Designing a minibinder for a halobacterial output domain

The chemical problem at this site is how to grip a mostly helical surface where small side chains, such as alanine, serine and threonine, lie among charged glutamate and arginine. The target is a halobacterial output domain-containing protein from Halobacteriales, and the binder is a 63-residue minibinder. Every structure and effect reported here comes from a computed prediction of the interface, not from measurement.

Target sequence: MTGPATLARERVLETHSQTVETVLRCADAVAETWADDWTTDPAAVAAPLRAGLESAGVWTCLPDVLADAVCATGESLSAPPVADPPYVTATSRGPMLRATLSDGRLVVLLRAFEVERTRGTRPRYRRGPTTPADAVRATFK

Starting binder: SREKVEFFLELAENFAKKPKIPGLKFLLKLGQKSLKNEKDEKIRKILIKQIEETKKAIKELSQ

Folding the sequences together gives this model.
């Protein structure tokens, strides 16, 4: 049948699409502060994204997104997650939501930026997916 | 671009409730970039006012 990662992704898109849309708008705003359509400065990526998400009032909503995603897999968390590691982390690719469950680890990434790696050069960060459907990535291992 | 200005102003309004230096610096950068690209004089005046308010908030919290 449908696997846990697919169930989690579907729940996030069904129930939290407005939150994901706001994450993407914050990612747009972060990229707008770059001189080009890319940056090689990691300090211009994750930290500004978190600041934007806090400003938009979305950062505090991310634990609920994770809890619902876990619920969609048929599992439950022993306590409500919080907007801190290990549950919620701002990464250079986007907010990452993580839960360790009885039979594996669920990871939901809200893809905001892409990382280009070329041999012998610093990574370049670019704006990533622009729709919730393309942005929500779930894995279960 | 009108959507982008509206989002900037929404962020500024929300942030005024519990301002923090990193968020204010982000808002300042965003507002300055938006102003650079904005040609509508009415919208430019709104952006300039908000940028000045953001600068004042940063200065006040930095002391």
């Amino acid at each position: 049948m449908t696997g846990p990662a697919t169930l989690a992704r579907e729940r996030v898109l069904e129930t939290h699409s407005q939150t994901v849309e706001t994450v993407l708008r914050c990612a747009d705003a972060v990229a707008e502060t770059w001189a080009d359509d890319w940056t090689t400065d990691p300090a211009a990526v994750a930290a500004p994204l978190r600041a934007g998400l806090e400003s938009a009032g979305v950062w505090t909503c991310l634990p609920d997104v994770l809890a619902d995603a876990v619920c969609a897999t048929g599992e439950s968390l022993s306590a409500p997650p919080v907007a801190d590691p290990p549950y919620v982390t701002a990464t250079s690719r986007g907010p990452m939501l993580r839960a360790t469950l009885s039979d594996g680890r669920l990871v939901v990434l809200l893809r905001a930026f892409e990382v280009e790696r070329t041999r012998g050069t610093r990574p370049r960060y670019r704006r990533g997916p622009t729709t919730p459907a393309d942005a929500v990535r779930a894995t279960f291992k | 671009s009108r959507e982008k200005v509206e989002f900037f102003l929404e962020l500024a309004e929300n942030f005024a409730k519990k301002p923090k230096i990193p968020g204010l610096k982000f808002l300042l950068k965003l507002g300055q970039k938006s102003l650079k690209n904005e040609k509508d004089e009415k919208i430019r005046k709104i952006l300039i006012k908000q940028i000045e308010e953001t600068k004042k908030a940063i200065k006040e919290l930095s002391q």

At the start, two binder helices meet the target. On helix 1, K4 forms a salt bridge with target E32, F7 rests on target R25 and C26, and L11 and F15 gather around target S55. On helix 2, F26 covers target A29, V30, T33 and G52, K29 and L30 lie against target T33, and K33 hydrogen-bonds to the target backbone. Each candidate is compared with the parent sequence, meaning the best design up to that point.

1. Is predicted binding better after L30I, or not? Result: Not. It's worse. On binder helix 2, L30 sits against target A29 and T33, but with isoleucine the complex cannot be placed reliably. The two residues are equally large and both nonpolar, so shape is the likely cause: isoleucine branches next to the backbone and may fit less comfortably between the helices. The parent keeps L30.

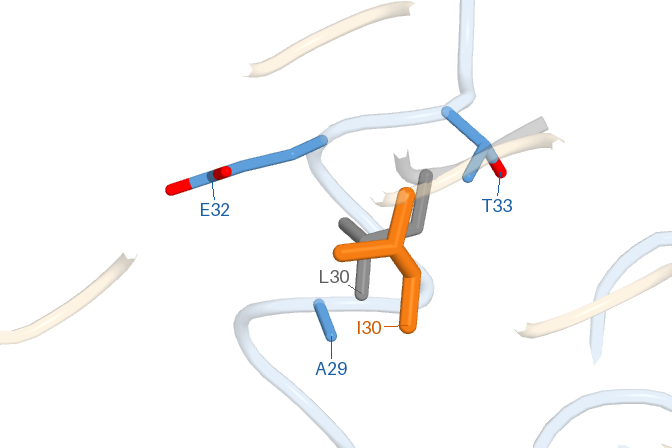
L30I beside target A29, E32 and T33, with the old side chain in gray, the new one in orange and target residues in blue. Only one of the repeated predictions is pictured each time, with dashes for its possible hydrogen bonds; the text goes by what most predictions agree on, which may be fewer bonds.

2. Is there any predicted binding benefit from F7Y? Result: None. It's a large liability. F7, on binder helix 1, lies over target R25 and C26, whereas the tyrosine variant has no dependable binding arrangement. Tyrosine adds only a hydroxyl, which suggests that this spot has little room for a polar group or no partner to satisfy one. F7 stays.

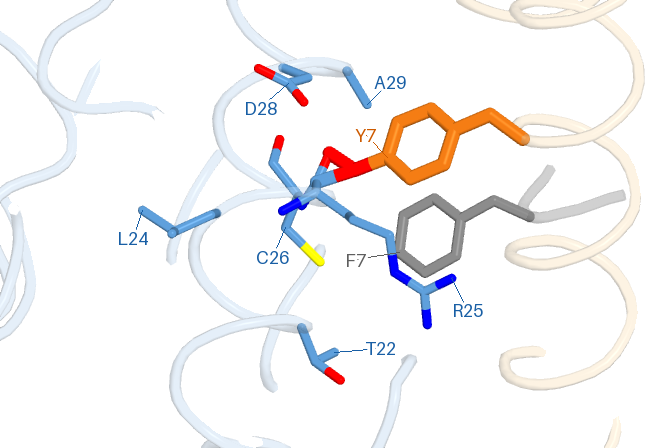
F7Y among target T22, R25, C26 and A29.

3. Is S34L expected to improve binding, or is it a liability? Result: It greatly improves predicted binding. S34, on binder helix 2, makes no lasting contact with the target. Leucine reaches target E32, and binder F7 gains a contact with target A29. Glutamate has a short hydrocarbon stem beneath its charge, and leucine may cover that stem while also steadying its own helix. S34L is carried forward.

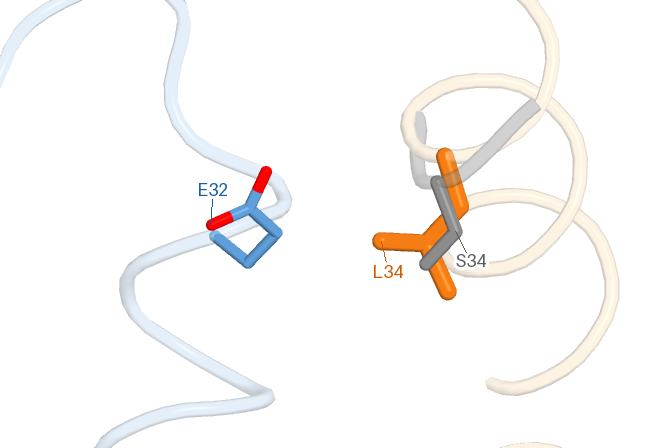
S34L next to target E32.

4. Is F7R tolerated without loss of predicted affinity? Result: No, much of the predicted affinity is lost. In the parent sequence, the F7 ring touches target R25, C26 and A29. With arginine, the binder's placement becomes uncertain. A flexible, positive side chain probably makes a poor substitute for the nonpolar ring, especially beside the target's own arginine. The edit is dropped.

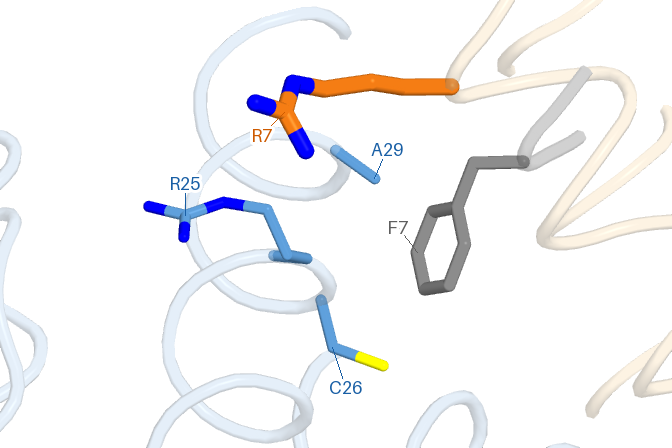
F7R with target R25, C26 and A29.

5. True or false: relative to the parent sequence, G23I is predicted to favor binding. Result: False; predicted binding is about the same. G23, on binder helix 2, only grazes target A51, while isoleucine spreads over target A51, E54 and S55. Binder F26 also gains target A51 and loses target T33. The added contact brings no clear return, perhaps because it puts hydrocarbon against a partly polar patch. The parent is unchanged.

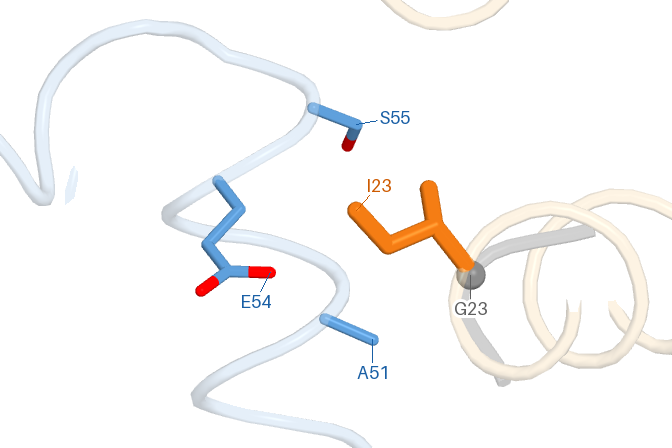
G23I alongside target A51, E54 and S55.

6. True or false: the L11Q variant is predicted to bind less tightly than the parent sequence. Result: True, its modelled binding is weaker. L11, on binder helix 1, rests on target S55 and A56. Glutamine keeps both contacts and adds hydrogen bonds to target S55 and the A56 backbone. Binder N14 also settles against target S55, while binder F26 loses target G52. The new bonds may fail to repay the cost of taking an amide out of water. The edit is set aside.

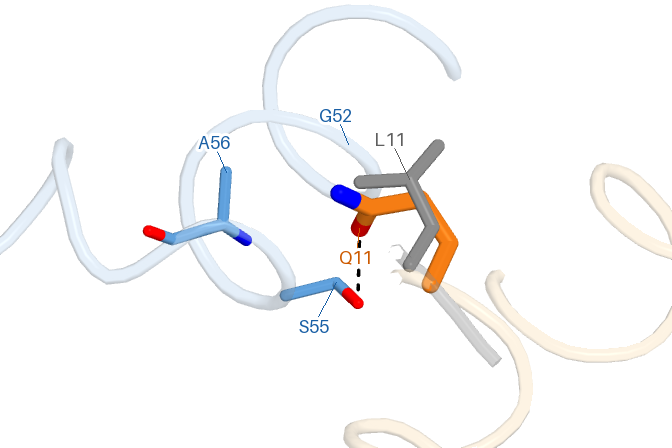
L11Q near target G52, S55 and A56.

7. Is predicted binding better after L34G, or not? Result: Not. It's far worse. Glycine gives up the contact that binder L34 makes with target E32. The loss spreads, as binder L30 and K33 stop pressing on that glutamate and binder F7 leaves target A29. Like the original serine, glycine probably offers too little side chain and too little support for helix 2. L34 remains.

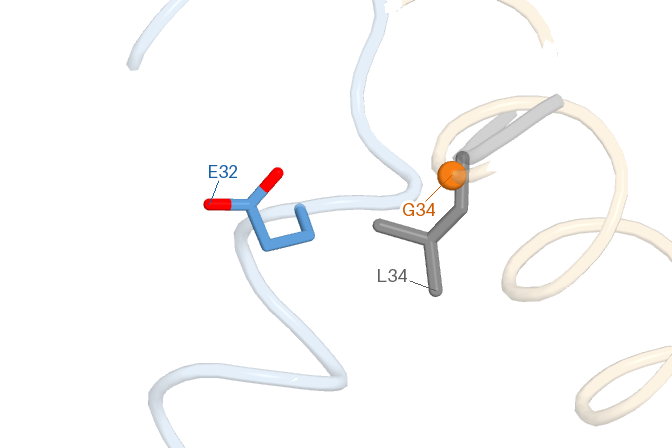
L34G beside target E32.

8. Is there any binding benefit from G23N? Result: Yes, a predicted benefit. Where binder G23 hardly reaches target A51, asparagine lies against it and hydrogen-bonds to target E54. K20, in a binder loop, gains a salt bridge to the same glutamate, and binder F26 picks up target A51. Since isoleucine fills this space without benefit, the polar interactions are the likelier source of the gain. G23N joins the parent sequence.

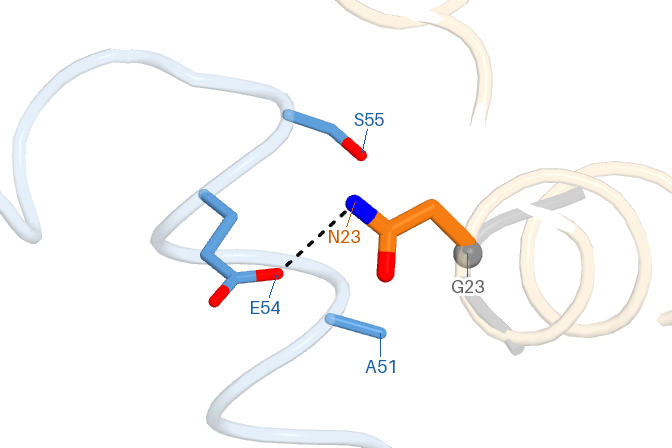
G23N with target A51, E54 and S55.

9. Does L11M improve modelled binding, or is it a liability? Result: It improves modelled binding. Methionine keeps leucine's contacts with target S55 and A56. Along binder helix 1, F7 gains target T22 and A56, and F15 gains target E54. An unbranched chain may let the helix settle more closely, provided that it is nonpolar, as methionine is and glutamine is not. L11M is kept.

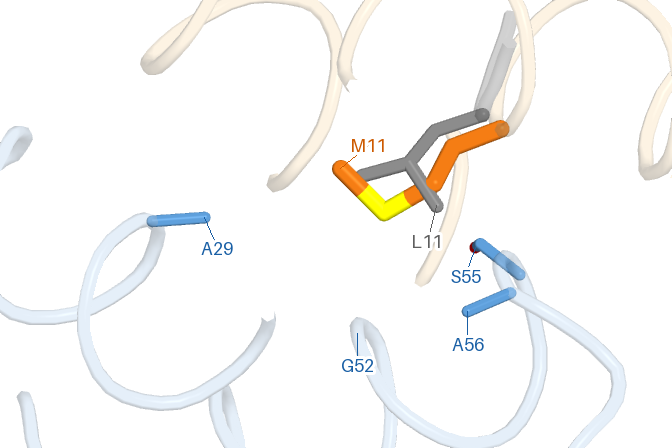
L11M among target A29, G52, S55 and A56.

10. Is E10N tolerated without loss of predicted affinity? Result: No, predicted affinity falls sharply. E10, on binder helix 1, only brushes target R25, yet the asparagine variant yields no trustworthy pose. So light a contact does not explain the size of the loss. Glutamate may attract the arginine from a distance, or support the helix better than asparagine does. The parent retains E10.

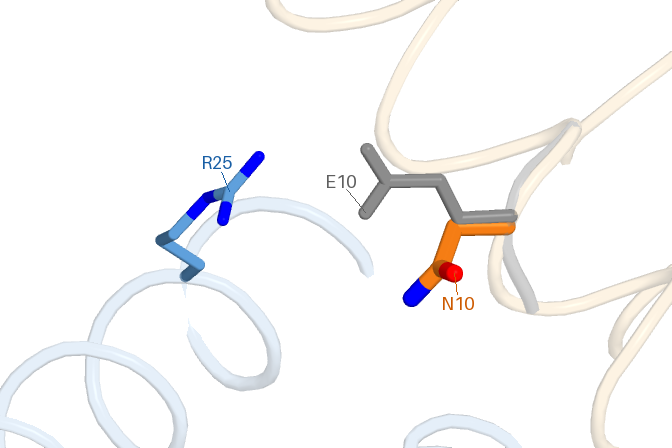
E10N near target R25, with the variant laid onto the earlier design's pose.

11. True or false: relative to the parent sequence, K29S is expected to favor binding. Result: False; predicted binding is essentially unaffected. On binder helix 2, serine touches target T33 as lysine does, although binder L27 loses its contact with target S55. Neither the length nor the charge of lysine seems necessary here. The parent keeps K29.

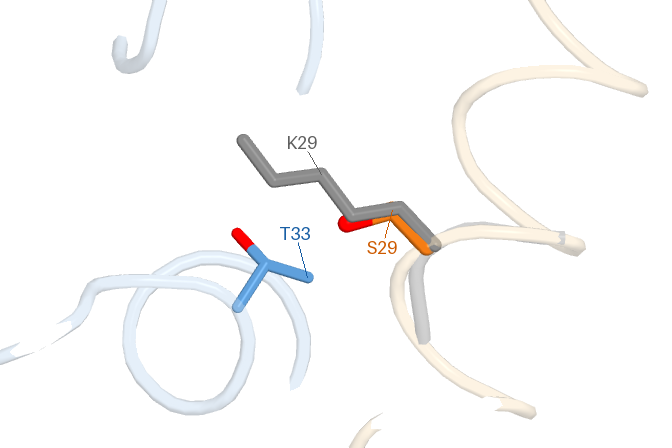
K29S next to target T33.

12. True or false: the F26V variant is predicted to bind less tightly than the parent sequence. Result: True, and by a wide margin. From binder helix 2, F26 spans target A29, V30, P48, A51 and G52. With valine, no clear docking arrangement emerges. These small, largely nonpolar target residues leave room for a broad ring, and valine is probably too short to fill it. F26 stays.

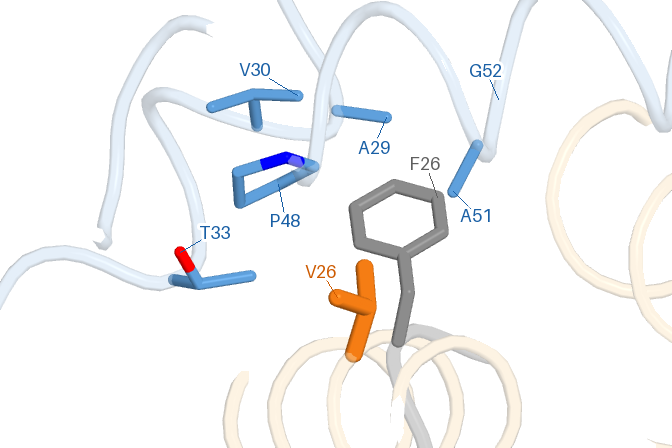
F26V amid target A29, V30, T33, P48, A51 and G52.

13. Is computed binding better after F7D, or not? Result: Not. It's much worse. Binder F7 now contacts target T22, R25, C26 and A56, while the aspartate variant cannot be positioned with confidence. A negative charge near target R25 evidently does not make up for the ring. Together with tyrosine and arginine, this points to a need for nonpolar bulk. The edit is discarded.

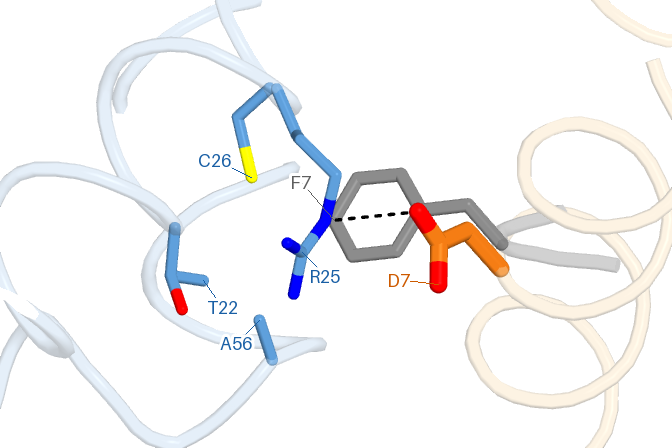
F7D with target T22, R25, C26 and A56.

14. Is there any binding benefit from F15L? Result: Yes, a benefit is predicted. F15, on binder helix 1, leans on target E54 and S55, whereas leucine only skims S55. Binder N23 also loses a hydrogen bond to the backbone of target A51, and binder L27 loses target S55. The contacts do not explain the gain, although a smaller side chain might ease crowding at this polar patch. F15L is carried forward.

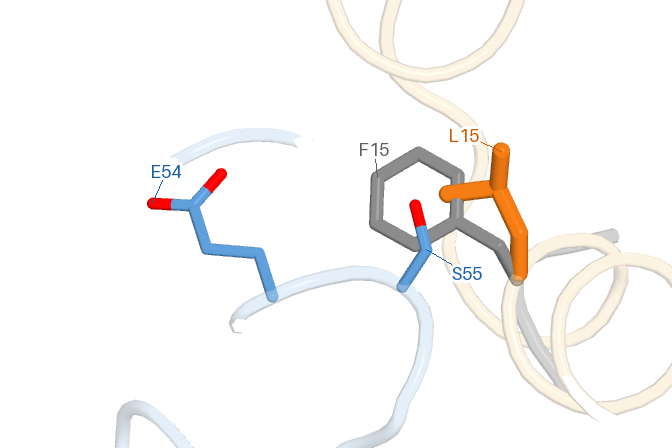
F15L beside target E54 and S55.

15. Does L34F improve predicted binding, or is it a liability? Result: Neither; it's about neutral. Phenylalanine at binder position 34 lies against target E32, just as leucine does. Given the results for serine and glycine, a sizeable nonpolar side chain seems to be what matters, and a ring adds nothing further. The parent keeps L34.

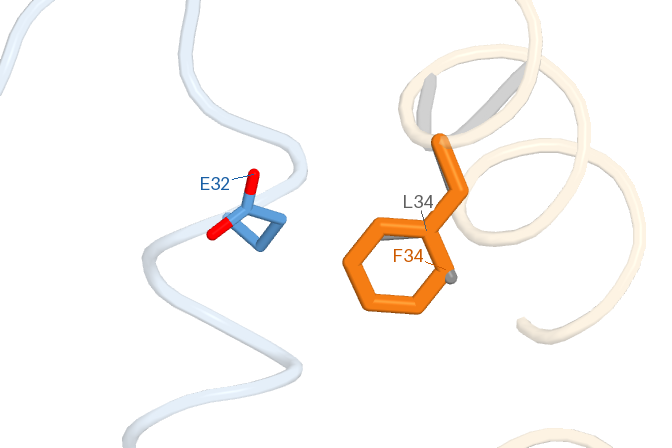
L34F alongside target E32.

16. Is K33N tolerated without loss of predicted affinity? Result: Yes, with predicted affinity roughly unchanged. K33, on binder helix 2, rests on target E32 and hydrogen-bonds to the backbone of target E32 and W34. Asparagine bonds to the backbone of target E32 and T33 instead. Meanwhile, binder F26 gains target T33 as binder L30 loses it. One set of contacts appears to serve as well as the other, and K33 stays.

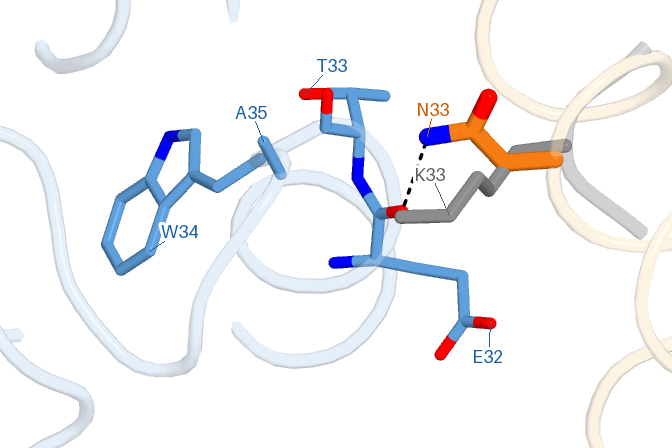
K33N with target E32, T33, W34 and A35.

17. True or false: relative to the parent sequence, K29N is predicted to favor binding. Result: False; modelled binding hardly changes. Asparagine preserves the contact between binder position 29 and target T33. Binder K33 shifts onto that threonine, giving up its contact with target E32 and its hydrogen bonds to the target backbone. Those bonds therefore seem dispensable. The edit is not carried forward.

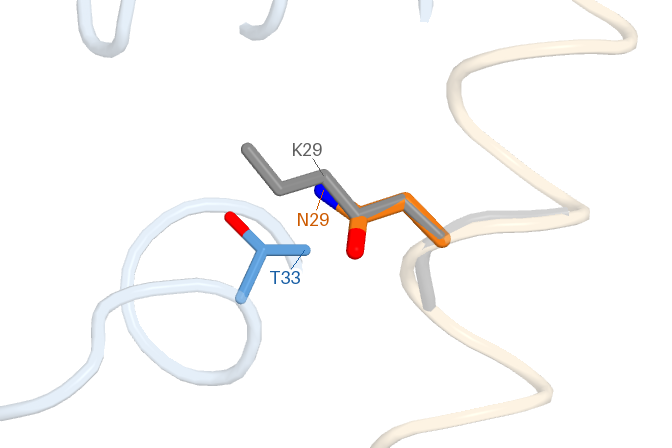
K29N beside target T33.

18. True or false: the N14K variant is expected to bind less tightly than the parent sequence. Result: False; predicted binding is roughly equal. N14, on binder helix 1, hydrogen-bonds to the backbone of target S55, and lysine bonds to that of target A56 instead. Both side chains can donate to a backbone carbonyl, so the exchange is plausibly an even one. N14 remains.

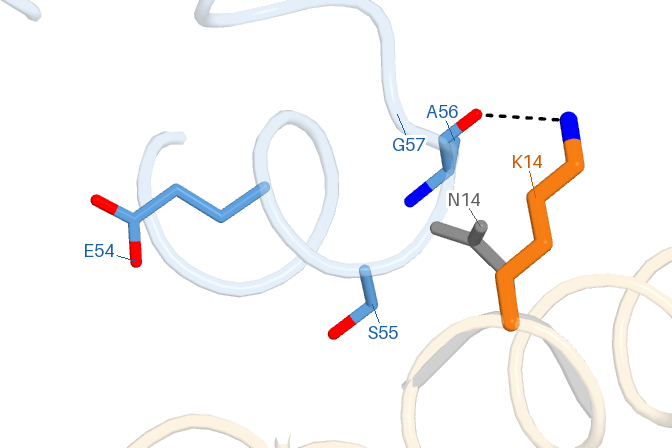
N14K near target E54, S55, A56 and G57.

The best design overall is candidate 14, which combines L11M, F15L, G23N and S34L. It is predicted to bind far better than the start, and its interface is modelled with confidence.

Final binder: SREKVEFFLEMAENLAKKPKIPNLKFLLKLGQKLLKNEKDEKIRKILIKQIEETKKAIKELSQ

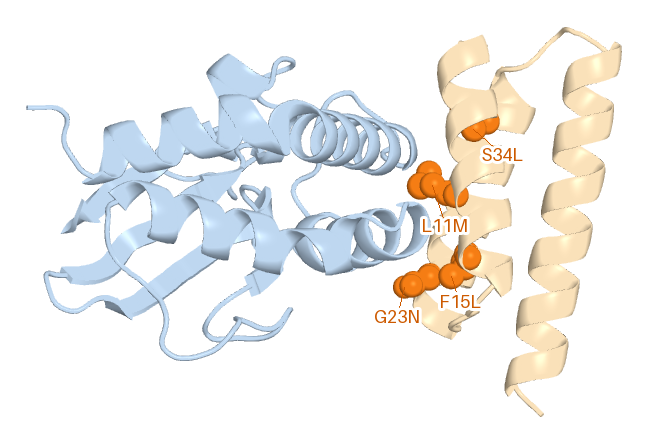
The whole final complex, with the target in pale blue, the binder in pale orange and the side chains that differ from the start as orange spheres.

Against this target, the predictions favor two phenylalanine anchors on the binder. F7 covers target T22, R25, C26 and A56, and F26 covers target A29, V30, P48, A51 and G52. Around them, the favored binder residues are methionine at 11, against target S55 and A56, leucine at 30, against target A29, E32 and T33, and leucine or phenylalanine at 34, against target E32. Leucine is also preferred to phenylalanine at 15, despite touching less of the target.

Among polar residues, the predictions favor binder N23 beside target E54 and binder E10 near target R25. Binder K4 and K20 form salt bridges with target E32 and E54 respectively, although no candidate tests them directly. Binder positions 14, 29 and 33 accept the polar alternatives tried.

The binder changes to avoid, by these predictions, are a hydroxyl or a charge at 7, asparagine at 10, glutamine at 11, valine at 26, isoleucine at 30 and a very small residue at 34. Extra contacts or hydrogen bonds alone do not ensure better predicted binding. The favored design pairs well-fitted nonpolar side chains with polar partners for the target's charged groups.